# A helical minibinder against V-type ATPase subunit F

A tyrosine on a β-strand, offering both an aromatic face and a hydroxyl group, marks the binding site on V-type H+-transporting ATPase subunit F (ATPVF, ntpF) from Nitrososphaerota. All structures and binding effects described here are computed, and none has been measured.

Target sequence: MKILALGTRAFVSGFMLSGVNGVEVSNSSDALKQIQSLVTDKEIGLILISSDMAEPIYDEITDIRSQHPVPLIYQIPTPGSKTEEVDYRELIKKVLKM

Starting 93-residue minibinder: DKNIPRSAIKIAINLRQFASEGAYSLFSEEELEEMIRKAKRAARSYYRRYKREVERSGRDDSPEAEALWSALRAALITVLLLRAILKAKREKQ

Computed backbone of the complex, before any changes:
């Protein structure tokens, strides 16, 4: 079972060493086409997409979620956006034992 | 509207709420544990490289440091998501 990151090169490249395969798309319209294809692939359990990529196609993604409970399509806050309020120093200590 | 939920912990909770039955049934506990170990190793690698770059350049905002930080963020988010799925799977027992 696979986890995919869908987005720009900058977004997907960060997942490479983590075992999350990247699918590069140039814009939200292409992202939607990829999601529509990917939801028929039974080996995919989770699709990660950045919030800025998902926002223009939010309604379409919502419809897909209602029709396809798997794969899960999960929106991740765009890095550096003001909607991201995570204490990464605490998280680093917790996850990495530092 | 600018009042949206804003945390990695919120992301993990949303995953559990929306796909707990589907997501945890698709991943074995062994797969999740292996993926978590791999994501943690990647986060550790990115963090060490980030620290070396900051020490080398004297800056934490260079393009190189920012790229490494972004990759670290991706790895940490991956760990959080996988732990949420694993927790949901264990609670099903």
């Amino acid at each position: 079972m696979k986890i995919l990151a869908l987005g720009t090169r900058a977004f997907v490249s960060g997942f490479m060493l983590s075992g999350v395969n990247g699918v590069e798309v140039s814009n939200s319209s292409d992202a939607l086409k990829q999601i529509q294809s990917l939801v028929t692939d039974k080996e995919i359990g989770l699709i990660l997409i950045s919030s800025d990529m998902a926002e223009p196609i939010y309604d379409e993604i919502t419809d897909i979620r209602s029709q396809h409970p798997v794969p899960l399509i999960y929106q991740i806050p765009t890095p550096g956006s003001k909607t991201e309020e995570v204490d990464y120093r605490e998280l680093i200590k917790k996850v990495l034992k530092m | 509207d600018k009042n949206i939920p804003r945390s990695a912990i919120k992301i993990a909770i949303n995953l559990r709420q929306f796909a707990s039955e589907g997501a945890y049934s698709l991943f074995s506990e062994e797969e999740l544990e292996e993926m978590i170990r791999k994501a943690k190793r990647a986060a550790r690698s990115y963090y060490r490289r980030y620290k070396r770059e900051v020490e080398r350049s004297g800056r934490d905002d260079s393009p190189e440091a920012e790229a490494l930080w972004s990759a670290l963020r991706a790895a940490l988010i991956t760990v959080l998501l996988l732990r949420a799925i694993l927790k949901a799977k264990r609670e099903k027992q």

Binder helix 1 lies against that tyrosine, target Y74, and the following loop meets the target's N-terminus. Helices 2 and 3 reach the target helices around F15 and I92. Mutations always refer to the binder. Each variant is made from, and compared with, the parent: the best design so far, replaced only when predicted binding improves.

## The target's strands and N-terminal edge

K2→E/K10→Y/F27→W/R73→F is a poorer predicted binder. Binder Y10 reaches target P77, W27 hydrogen-bonds to the target M1 backbone, and position 2 still has no lasting partner. Binder F73 stays against target P79 and Y88 but loses arginine's salt bridge to E84 and hydrogen bonds to Y88 and the P77 backbone, one possible cost among these changes.

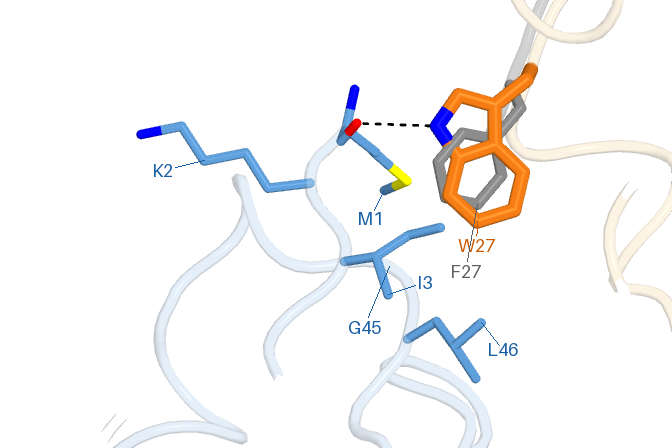
F27→W near target M1, I3 and L46, with the old side chain gray, the new one orange and target residues blue. These views use one predicted model apiece and draw its polar contacts as dashes; a bond that most other predictions lack is treated as absent in the text.

S7→N/A74→V/I77→F/L80→I is predicted to bind more weakly. In the parent, A74 sits against target G14 and F15, I77 against target I76, and L80 against target L91. The variant cannot be placed reliably, so its contacts offer no explanation.

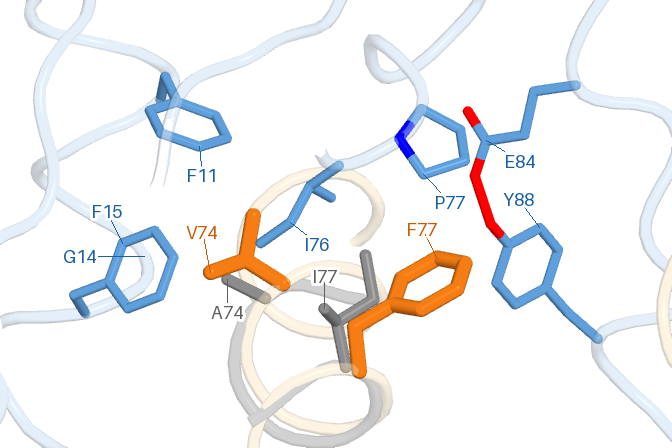
A74→V and I77→F near target G14, F15 and I76.

With N14→I alone, predicted binding is reduced. The parent's asparagine, on helix 1, rests against target Y74, whereas the variant's position is uncertain. A polar amide may suit this tyrosine better than a branched hydrocarbon does.

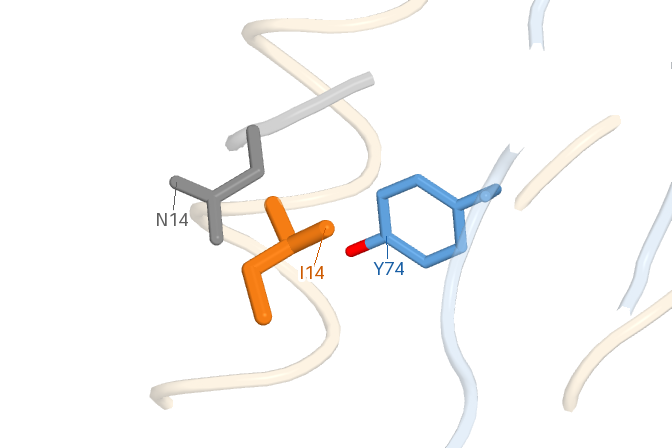
N14→I beside target Y74, with the variant laid onto the parent's pose.

F27→Y leaves predicted binding essentially unchanged, and the parent keeps phenylalanine. This loop residue still covers target M1 and I3, trading contact with G45 for a hydrogen bond to the K2 backbone. Either ring appears acceptable here.

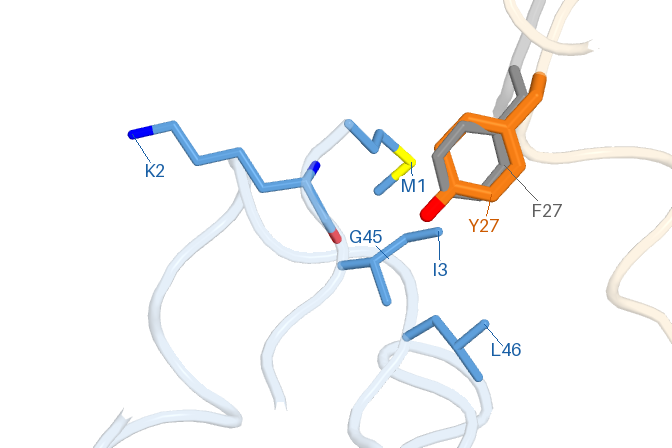
F27→Y near target M1, K2, I3 and G45.

## The flanking target helices

K38→H, on helix 2, gives a poorer predicted binder. Lysine lies along target S18 and G19; histidine keeps S18 and hydrogen-bonds to the L17 backbone. Binder E31 loses its bond to target M1, but it also does so in the neutral F27→Y variant, leaving this result unexplained.

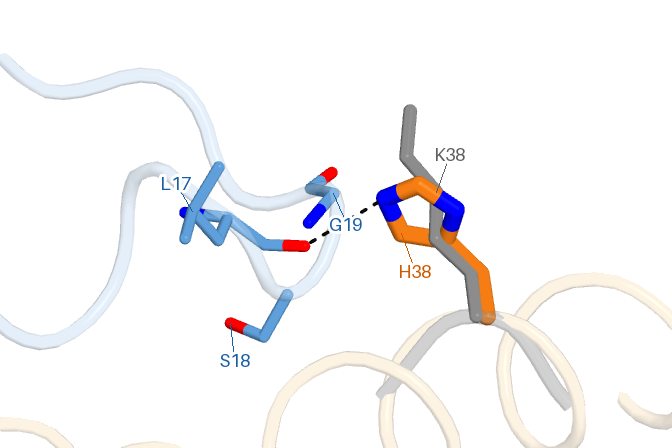
K38→H beside target L17, S18 and G19.

Predicted binding is reduced for F27→M/L72→A/T78→V/L80→F. The binder shifts, with V78 moving from target S18 to F15 and V20, and binder F80 adding target V95. However, methionine at 27 gives up target I3 and G45, and alanine at 72 only grazes target I92. The lost hydrophobic cover may outweigh the gains.

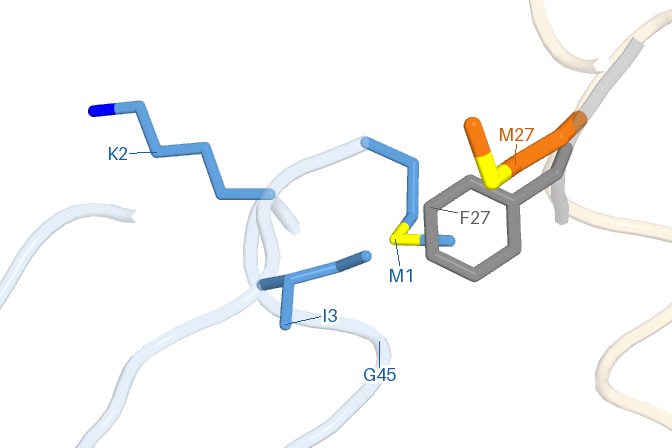
F27→M near target M1, I3 and G45.

L15→I/M35→G/A42→Q/Y47→I is predicted to bind more weakly. Binder I15 and Q42 add hydrogen bonds to target Y74 and S18, respectively, but I47 misses target L96, which the tyrosine reaches. Glycine may also destabilize helix 2, though these effects cannot be separated.

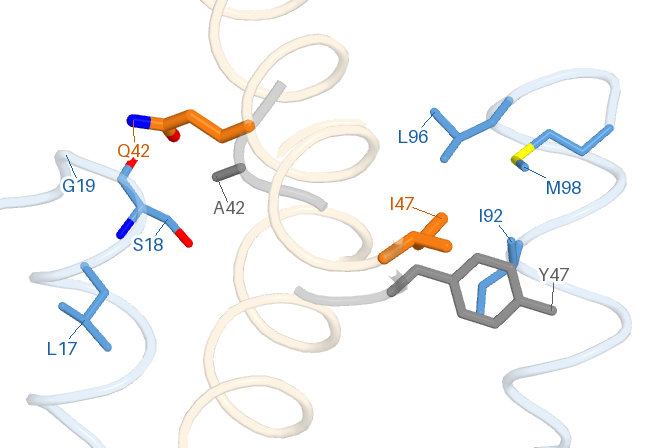
Y47→I and A42→Q with target L17, S18, I92, L96 and M98.

## Helix 3 and the target's long loop

K10→E/A12→T/E31→D/R73→M is a far poorer predicted binder, and no dependable arrangement emerges. Methionine cannot reproduce the polar bonds from binder R73 to target P77, E84 and Y88. Binder E10 might also be repelled by this acidic target loop.

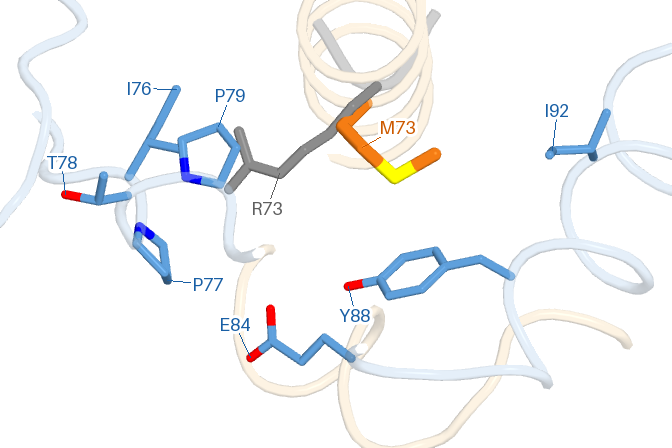
R73→M near target P77, P79, E84 and Y88.

I77→R is predicted to bind more tightly and becomes the parent. This helix 3 position exchanges nonpolar contact with target I76 for a salt bridge to E84, while binder K40 and L76 gain target L96. Arginine's reach and positive charge plausibly suit the polar rim of the site.

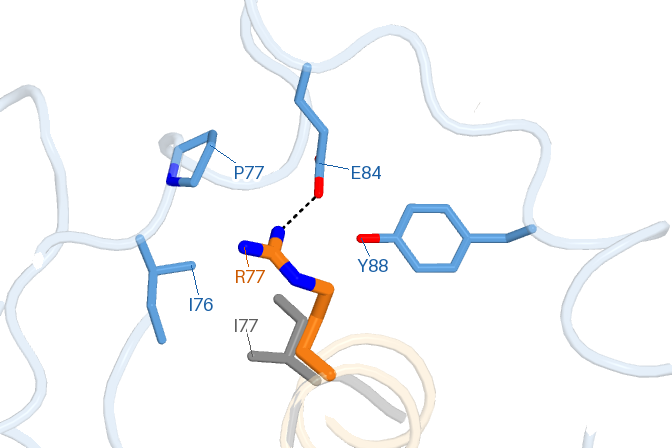
I77→R among target I76, P77, E84 and Y88.

For N14→V/L26→Q/R73→V/L76→M, predicted binding is greatly reduced. The parent's L26 touches target G45 and L72, its R73 target P79 and Y88, and its L76 target L91, V95 and L96. Disturbing these separate patches together may be costly, but without a trustworthy structure the cause remains open.

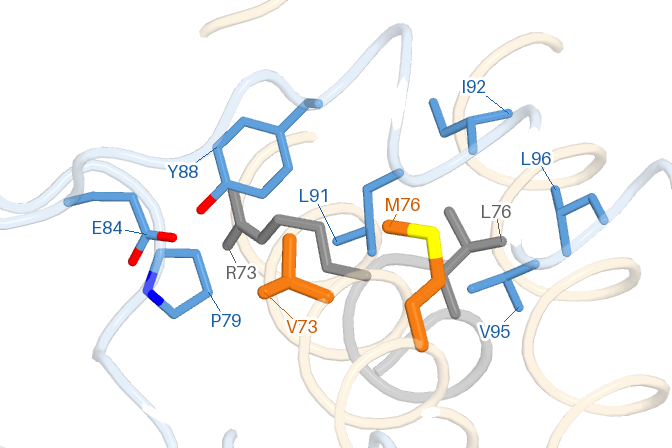
L76→M and R73→V near target P79, Y88, L91 and V95.

## The target's aromatic patch and the interface margins

D1→S/A39→F/A71→Y/A74→Y is a better predicted binder, and all four mutations are carried forward. Binder position 39, previously just brushing target S18, now covers F15, S18 and V20. Binder Y71 adds target S13 to G14, and binder Y74 meets target F11, F15, I76 and T78, where alanine reaches only G14 and F15. Position 1 has no stable contact either way. The rings probably fill space left by the alanines, although none is tested alone.

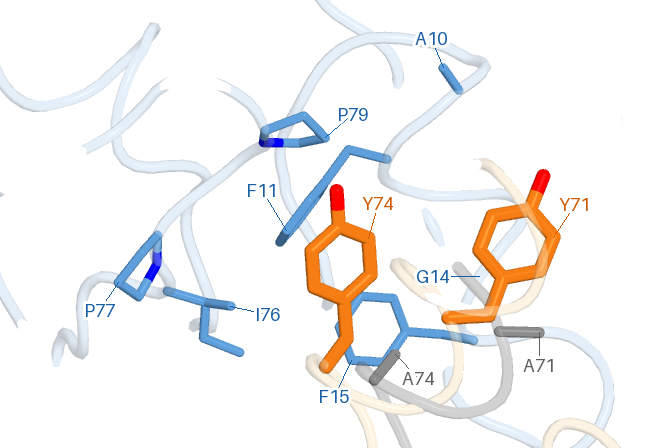
A74→Y and A71→Y near target F11, G14, F15 and I76.

E31→D is predicted to bind more weakly. Both acids only skim target M1 from helix 2, so the direct contacts explain little. Binder L26 and F27 lose target G45 and L46, respectively, suggesting that the shorter side chain unsettles the neighboring loop.

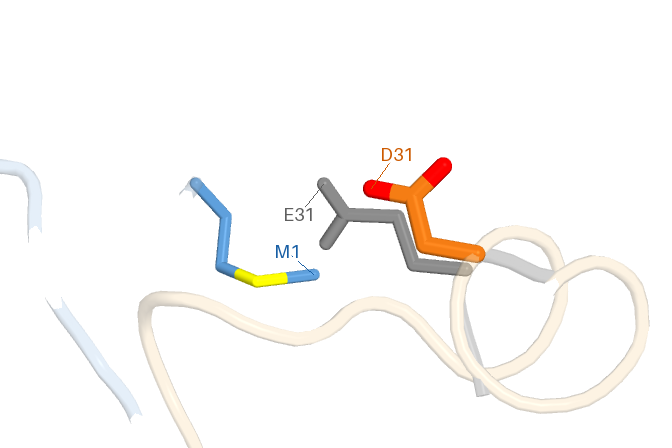
E31→D beside target M1.

A42→L/Y47→F/W69→Y/Y74→Q yields a much poorer predicted binder. Binder Q74 retains target F11 and F15 but loses I76 and T78. Binder Y69 scarcely reaches the surface that tryptophan covers at target Y88, R89 and I92. Binder L42 drops target S18, while F47 keeps its partners. Smaller side chains at 69 and 74 are thus plausible contributors.

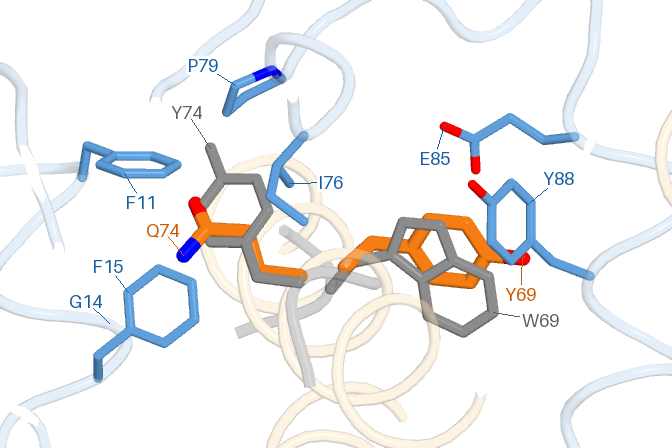
Y74→Q and W69→Y near target F11, F15, I76 and Y88.

With A8→Y/L15→A/L26→A/A75→H, predicted binding is improved, making this the new parent. Binder positions 8 and 75 both acquire partners: Y8 lies on target L91, K94 and V95, while H75 touches target F15 and hydrogen-bonds to S18. Binder N14 gains a hydrogen bond to target Y74, which A15 lightly brushes. These gains may offset binder A26 giving up target M1 and G45 and keeping only V70.

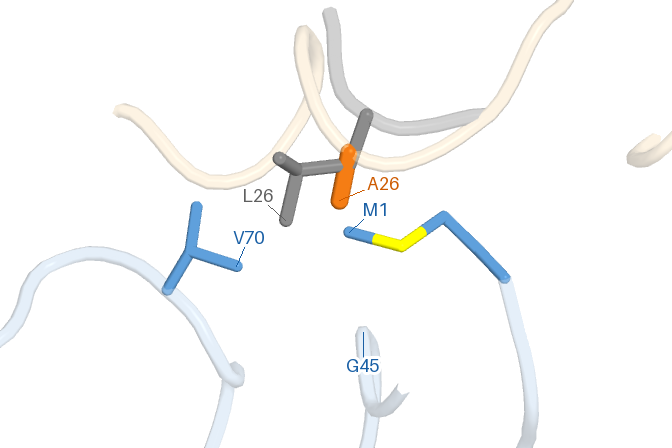
L26→A near target M1, G45 and V70.

F27→T/Y46→I/R73→K/L76→P is predicted to bind far more weakly, with no well-defined placement. It removes the rings that cover the target's N-terminus and L17, and alters the contact with target Y88. Proline, replacing the leucine against target L91, V95 and L96, probably also distorts helix 3.

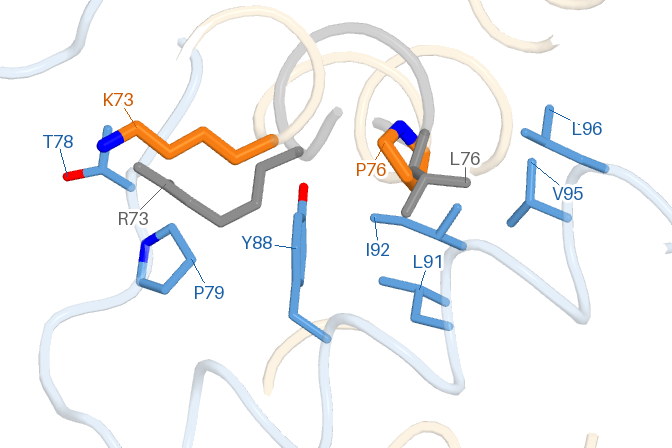
L76→P and R73→K near target Y88, L91, V95 and L96.

S7→F/F18→L/E31→T/A43→S is a poorer predicted binder. Binder F7 keeps target V86 but loses serine's hydrogen bonds with D87 and E90. Binder L18 holds target L72 but not R65 or Y74, while S43 stays on target L96. Hydrogen bonds from binder positions 31 and 14 to target M1 and Y74 also disappear. The combined losses may account for the decline.

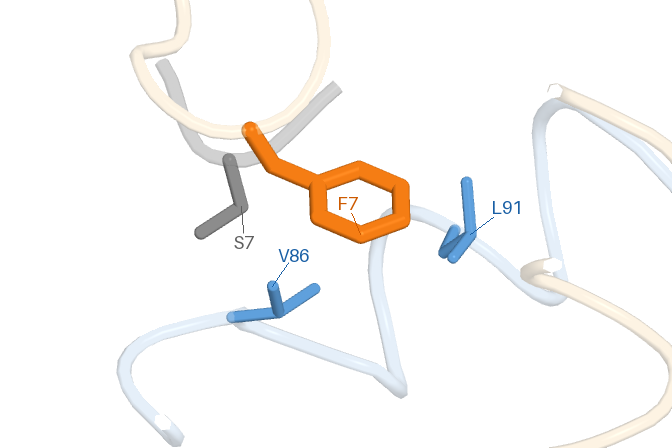
S7→F near target V86 and L91, with the parent laid onto the variant's pose.

## The interface as a whole

The best design carries D1→S/A8→Y/L15→A/L26→A/A39→F/A71→Y/A74→Y/A75→H/I77→R. It is a far better predicted binder than the start, and its interface is modelled with confidence.

Final sequence: SKNIPRSYIKIAINARQFASEGAYSAFSEEELEEMIRKFKRAARSYYRRYKREVERSGRDDSPEAEALWSYLRYHLRTVLLLRAILKAKREKQ

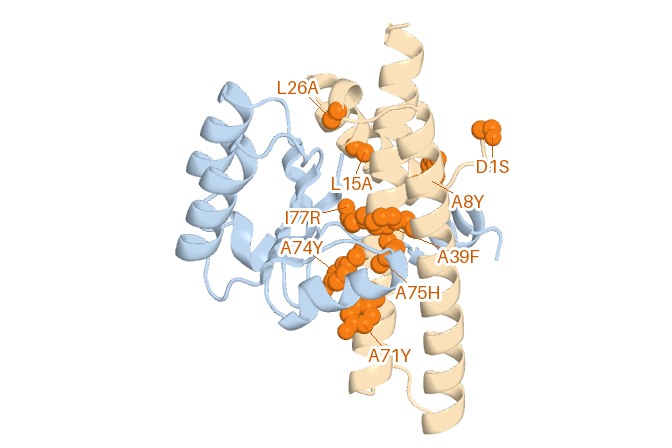
The final complex, with the target pale blue, the binder pale orange and side chains that differ from the start as orange spheres.

The predictions favor aromatic side chains at binder positions 39, 71, 74 and 75, around target G14 and F15. Along the target's C-terminal helix they favor broad hydrophobic cover from binder Y8, Y47, W69, L72 and L76. These preferences, like those for binder S7, F18 and R73, rest on grouped mutations.

Single mutations give firmer guidance. They favor arginine at 77, which in the final complex touches target P77 and hydrogen-bonds to Y88 rather than pairing with E84. They also favor asparagine over isoleucine at 14 and glutamate over aspartate at 31, and accept phenylalanine or tyrosine at 27. Changes to avoid include histidine at 38 and, more tentatively, replacing R73, shrinking the interface rings, or putting glycine or proline within a helix.